# Nanobody mutations against a DUF1653 domain-containing protein

A strand tyrosine, offering both an aromatic ring to lean on and a backbone to hydrogen-bond with, is the most distinctive residue of this site. The target is a DUF1653 domain-containing protein from Bacillota, possibly one domain of it, and the binder is a 121-residue nanobody. Nothing here comes from measurement: all structures and outcomes are computed.

Target sequence: MGNTIEKIESVAKMLNGRHMPKPYEVYKHFKGNLYVVLNVARHTETNELLVVYAATKEMQRIYARPLEMFMSEVDHEKYPDVKQTYRFENMMEV

Starting nanobody: QWQLVESGGGLVQAGGSLRLSCTASGFLVSLNYMGWYRQTAGNEREWVAWIYGPGLKDYADSVKGRFTISRDNAKNTVYLQMNSLKPEDTAVYYCAAMKVNPAAGSLTLYWGQGTPVTVSS

The predicted pose of the binder on its target:
Amino acid sequence: MGNTIEKIESVAKMLNGRHMPKPYEVYKHFKGNLYVVLNVARHTETNELLVVYAATKEMQRIYARPLEMFMSEVDHEKYPDVKQTYRFENMMEV
Amino acid sequence: QWQLVESGGGLVQAGGSLRLSCTASGFLVSLNYMGWYRQTAGNEREWVAWIYGPGLKDYADSVKGRFTISRDNAKNTVYLQMNSLKPEDTAVYYCAAMKVNPAAGSLTLYWGQGTPVTVSS
């Protein structure tokens, strides 16, 4: 269905200048919880990329979220006191 | 063949201190997610603290300011310094290490046998 070049450019836009989440990386959600990335999966029916992750406080629960949503920015109009730029920020990098 | 061995538990009066140790084999604590959990009878294990990556640390609200997680990479050992202990801190304390299984999209937690801590009033 999609063009390979268009898919690459679409993923790059979703990343917002950051790298693809990798296994073992820990991200902080802007509400304060920490999550460990398990992998990035492709949804076989929609073809979208999903970040698969677990909460560090409850590791038996595994979640999946579309890559675009995982990499998106905080809505600062809705959350004006939040200092964090992205909804999930990588805790393993400076 | 990842293994974890806890020590340092015991009986202590409220307001006292204990230091728990967790020695790892089969992997390096410096390169992995390491945590402490605790469990009371009839309840699920509760996260207490963790240390990861270049030494970033986090704590459960109930222990912030009283407990400190640290590691000694030369001894491949993680510590939990527990100060100002309360009867509510009475539990079996477990060291944990996390292994991510990327091909399966899952993780495995490795646990020690646990070290009991009793805080009496």

Numbering runs sequentially along each chain and follows no antibody scheme. In the starting model, the binder's CDR3 covers that tyrosine, Y24, along with target P23, V36, L38, N39 and M59. CDR2 lies over target V26, L34, T56, M91 and M92. Binder Y33 in CDR1 meets target M59, and framework W47 rests against target K57. Each candidate is made from the current lead, the best design so far, and compared with it.

Candidate 1. Binding is modelled for V100I with L107P, which together hurt it severely. In the binder's CDR3, V100 sits against target Y24 and L38 and hydrogen-bonds to Y24 through its backbone, while L107 touches target L38 and M59. The mutant cannot be placed reliably. Proline may distort the loop and remove leucine's nonpolar contacts, but the pair does not separate the two effects. The starting design remains the current lead.

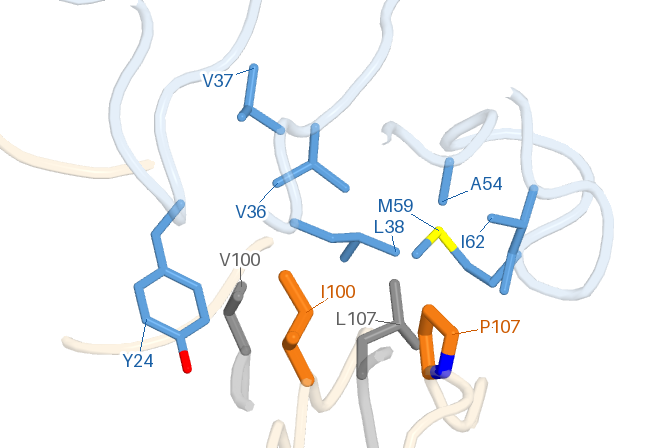
V100I and L107P near target Y24, L38 and M59, with old side chains gray, new ones orange and target residues blue. The close-ups each come from a single predicted structure, whose polar contacts are dashed; the text counts only contacts that most of the models share.

Candidate 2. With A103N and S106W in place, the target is predicted to be engaged less well than by the current lead. Both CDR3 positions are peripheral: A103 grazes target N39, and S106 grazes target L38 and I62. No dependable pose emerges for the mutant, so crowding by the larger side chains is only a possibility. Neither mutation is kept.

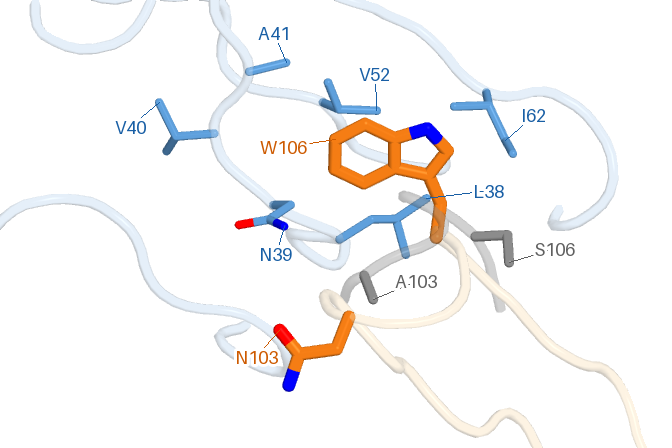
A103N and S106W near target L38, N39 and I62.

Candidate 3. If the binder is given D58E and V100I, it is expected to bind the target better. In CDR2, E58 keeps the aspartate's contact with target L34, reaches K57 and hydrogen-bonds to T56. Binder I100 retains valine's contacts and backbone bond, and binder Y52 gains a hydrogen bond to the backbone of target Y24. Glutamate's longer reach and isoleucine's extra nonpolar bulk could each contribute. Both go forward in the new lead.

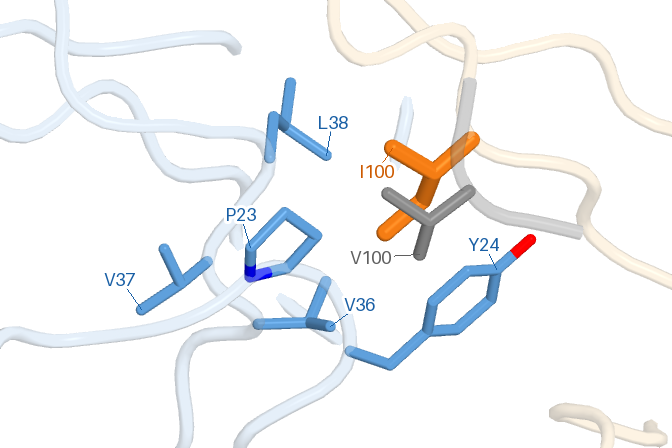
V100I beside target P23, Y24 and L38.

Candidate 4. The entry for Y52P with E58D is a large predicted regression from the current lead. Binder Y52 lies against target Y24, V26 and M92 and bonds to the Y24 backbone, while binder E58 spans target L34, T56 and K57. The mutant's placement is uncertain. Proline removes the ring and may bend CDR2, and aspartate presumably gives up glutamate's reach. Both are dropped.

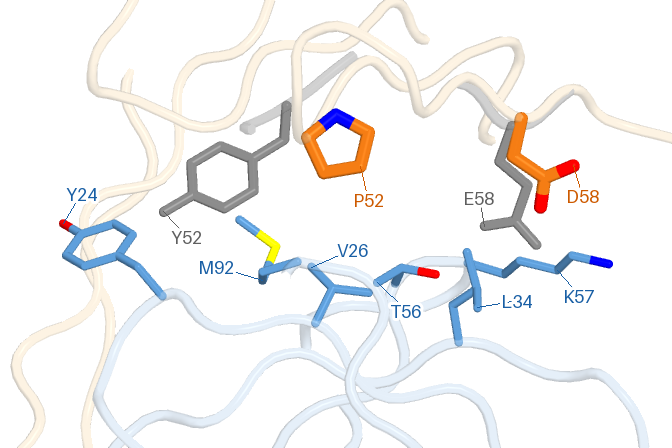
Y52P and E58D, laid onto the earlier design's pose, near target Y24, V26, T56 and K57.

Candidate 5. When it comes to W50R with P102S, computed binding gets much worse. Binder W50 in CDR2 rests on target T56. Binder P102 in CDR3 meets target P23 and makes a backbone hydrogen bond to N39. The mutant has no trustworthy pose. A charge in place of the indole, a looser CDR3, or both could be responsible, and the lead stands.

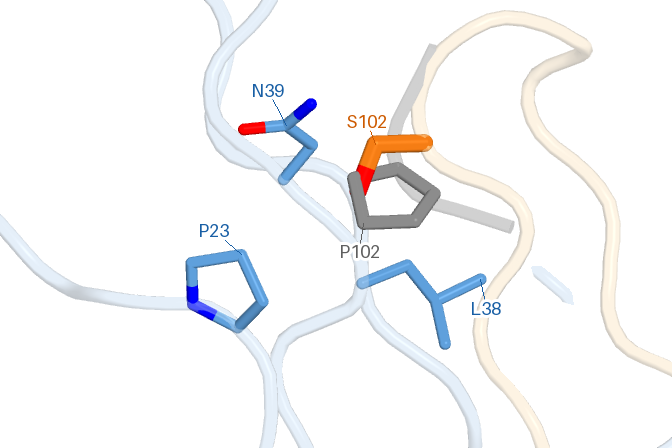
P102S beside target P23, L38 and N39.

Candidate 6. Binding is computed for L56T, which weakens it greatly. Binder L56 in CDR2 covers target V26 and M91, both nonpolar, and with threonine the complex is no longer confidently modelled. This single mutation suggests that a short, partly polar side chain cannot cover that patch. Leucine stays.

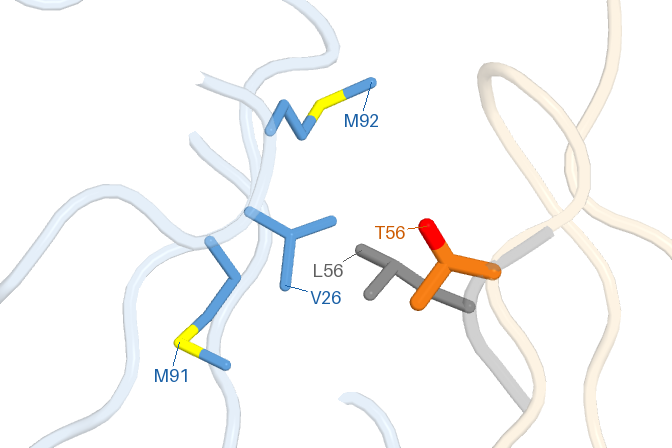
L56T beside target V26, M91 and M92.

Candidate 7. With K99Y and I100A in place, predicted engagement is far poorer than for the current lead. In CDR3, K99 only brushes target Y24, whereas I100 fits against Y24 and L38 and supplies a backbone bond. The new contacts cannot be assigned with confidence. Alanine probably leaves a gap, though the added tyrosine may also interfere. The pair is set aside.

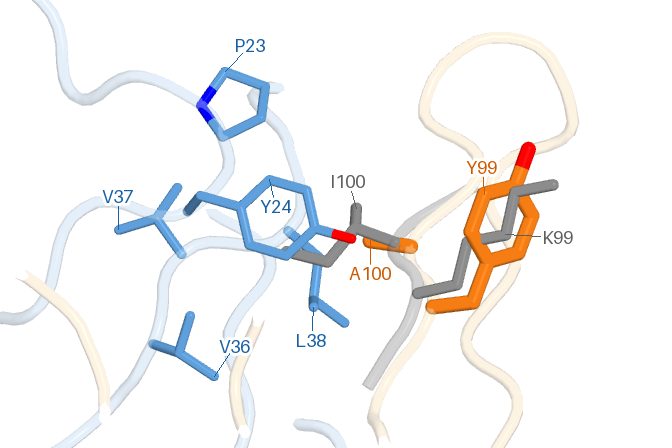
K99Y and I100A near target P23, Y24 and L38.

Candidate 8. If the binder is given Y52F, it is predicted to bind better. Without its hydroxyl, the ring gives up the bond to the target Y24 backbone and shifts from Y24 and M92 to L34 and T56, still touching V26. Binder Y33 leaves target M59, settles against Y24 and M92, and takes over the backbone bond. A wholly nonpolar ring seems to suit the V26 and L34 surface, although the rearrangement may also help. F52 joins the lead.

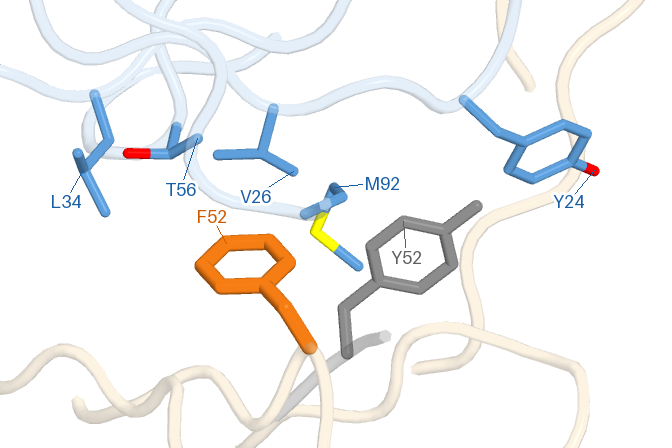
Y52F among target Y24, V26, L34, T56 and M92.

Candidate 9. The entry for A104L shows essentially no predicted change from the current lead. Neither alanine nor leucine at this CDR3 position makes lasting contact with the target, so the added nonpolar surface apparently has nothing to cover. A104 is retained.

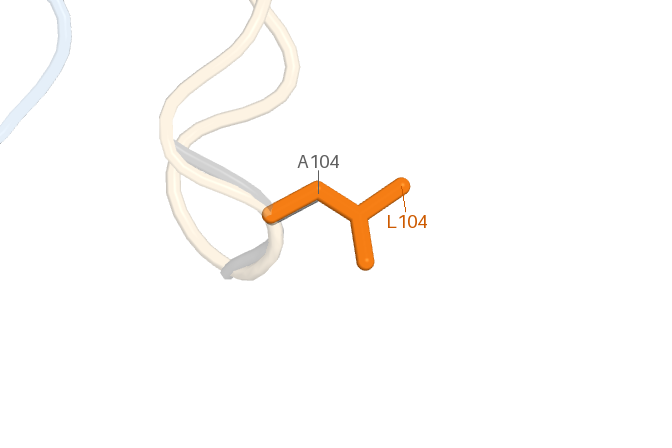
A104L, with no target residue close enough to be drawn.

Candidate 10. As for I100F, modelled binding gets worse. Phenylalanine touches target P23 as well as Y24 and L38, but lacks isoleucine's backbone bond to Y24. Binder P102 also loses its contact with target P23 and its bond to N39. Target Y24 gains backbone bonds from binder Y33 and M98 and a contact from L107, evidently without making up the loss. The ring may be bulky enough to displace CDR3, and I100 stays.

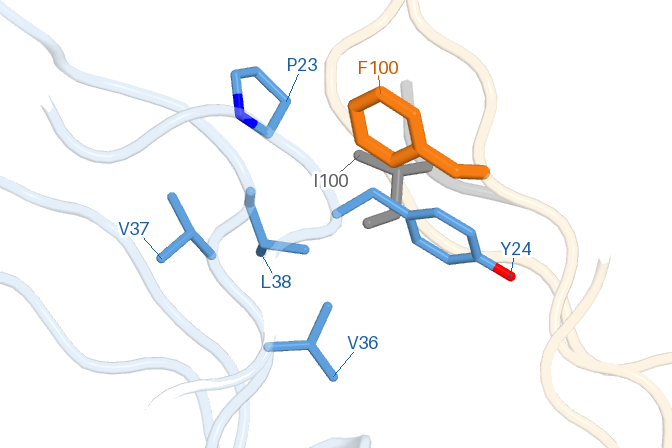
I100F beside target P23, Y24 and L38.

Candidate 11. Binding is predicted for W50T, which hurts it badly. In the current lead, W50 lies against target T56 and M59 and hydrogen-bonds to the T56 backbone, whereas threonine holds no stable contact. Binder Y33 takes over those interactions but abandons target Y24 and V26. The small side chain seems to leave a hole that is filled only at a cost elsewhere. W50 is kept.

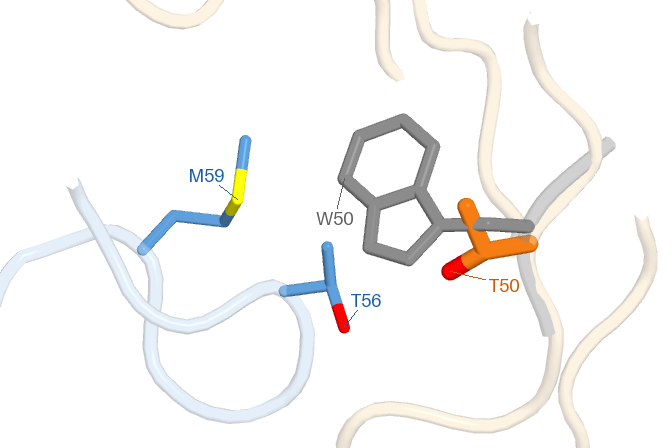
W50T beside target T56 and M59.

Candidate 12. With N32Y and Y33P in place, the target is engaged better in the prediction than by the current lead. In CDR1, N32 scarcely reaches target Y24, while Y32 sits against it. Binder P33 also touches Y24, though it lacks the former tyrosine's hydrogen bond and its contacts with target V26 and M92. That bond is therefore dispensable in this setting. Aromatic contact and a stiffer loop are both plausible explanations, and the two mutations enter the lead together.

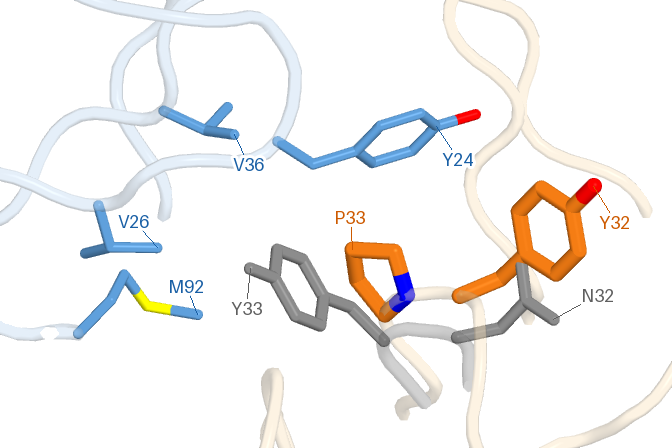
N32Y and Y33P near target Y24, V26 and M92.

Candidate 13. Given Y32F and G105S, the binder is expected to bind about as well as before. F32 keeps the contact with target Y24, suggesting that the hydroxyl matters little. In CDR3, G105 skims target L38 and V52, and serine makes firmer contact with V52 without a net gain for the pair. The lead is unchanged.

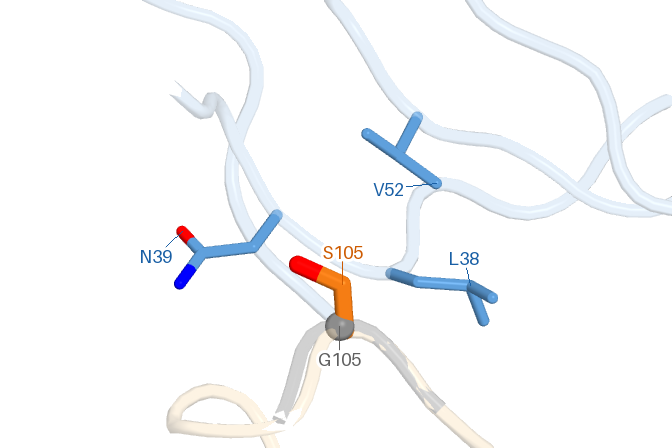
G105S near target L38, N39 and V52.

Candidate 14. The entry for W50Q with L56I is a steep computed regression from the current lead. Glutamine loses tryptophan's contact and hydrogen bond with target T56 and only grazes M59. Binder I56 still covers target V26 and M91, while binder P102 slips off target P23. Together with W50T, this points to the missing indole as the likelier cause, though L56I is not tested alone. Neither is adopted.

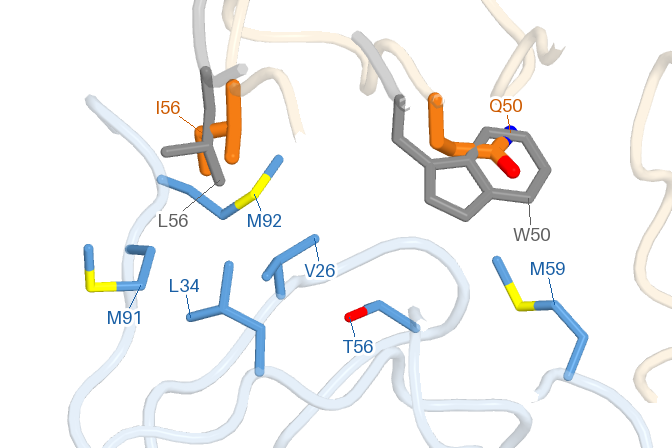
W50Q and L56I near target V26, T56, M59 and M91.

Candidate 15. When it comes to L28T, predicted binding stays about where it was. This CDR1 position has no persistent target contact as leucine or threonine, which probably explains its indifference to polarity. The lead keeps L28.

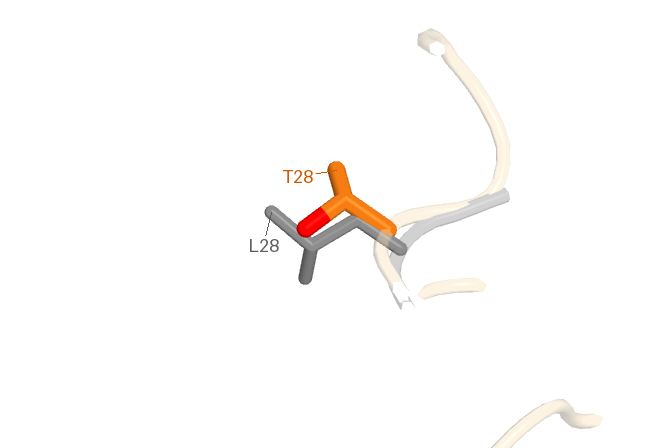
L28T, with no target residue near enough to show.

Candidate 16. Binding is modelled for L31D, which neither helps nor hurts appreciably. Neither side chain at this CDR1 position steadily touches the target, so the new charge presumably stays outside the interface. L31 remains.

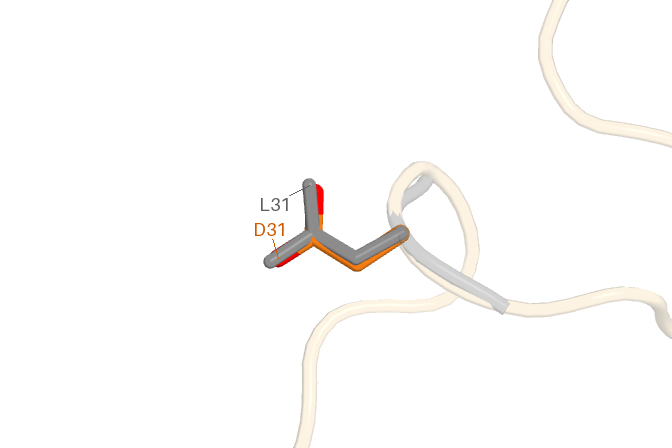
L31D, with no target residue within drawing range.

The best design overall is candidate 12, carrying N32Y, Y33P, Y52F, D58E and V100I. Its predicted binding is far better than that of the starting nanobody, and its interface is modelled with confidence.

Final nanobody: QWQLVESGGGLVQAGGSLRLSCTASGFLVSLYPMGWYRQTAGNEREWVAWIFGPGLKEYADSVKGRFTISRDNAKNTVYLQMNSLKPEDTAVYYCAAMKINPAAGSLTLYWGQGTPVTVSS

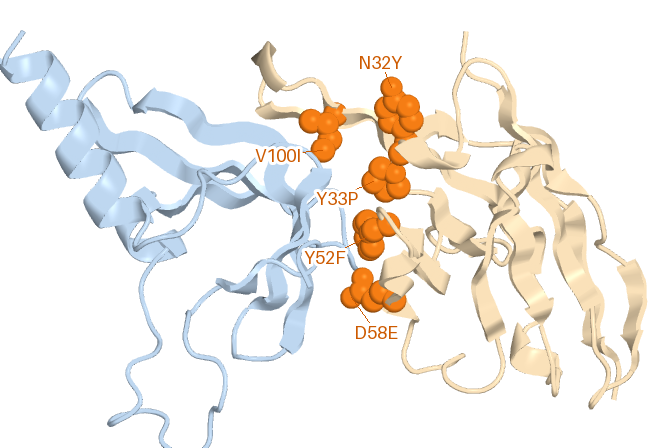
The whole final complex, with the target pale blue, the binder pale orange and side chains that differ from the start as orange spheres.

For this target, the predictions favor a largely nonpolar binding face with well-placed hydrogen bonds. Around target Y24, they favor an aromatic residue at binder position 32 paired with proline at 33, and a medium-sized aliphatic side chain at 100, where isoleucine also meets target P23 and L38 and preserves the backbone bond to Y24. In CDR2, they favor tryptophan at 50 against target T56 and M59, phenylalanine at 52 against V26 and T56, and leucine at 56 over V26 and M91. Glutamate at 58, introduced alongside I100, is long enough to reach target T56 and K57.

Binder P102 meets target P23 and N39, binder M98, L107 and L109 gather around target M59, and binder W47 rests on target K57, though none of these is tested alone. The predictions disfavor smaller or polar replacements for W50, threonine at 56 and a bulky ring at 100. Less certainly, since they come in pairs, they also disfavor alanine at 100, proline at 52 or 107, and added bulk at 103 and 106. The mutations tried at 28, 31 and 104, which lack steady target contact, bring no predicted benefit.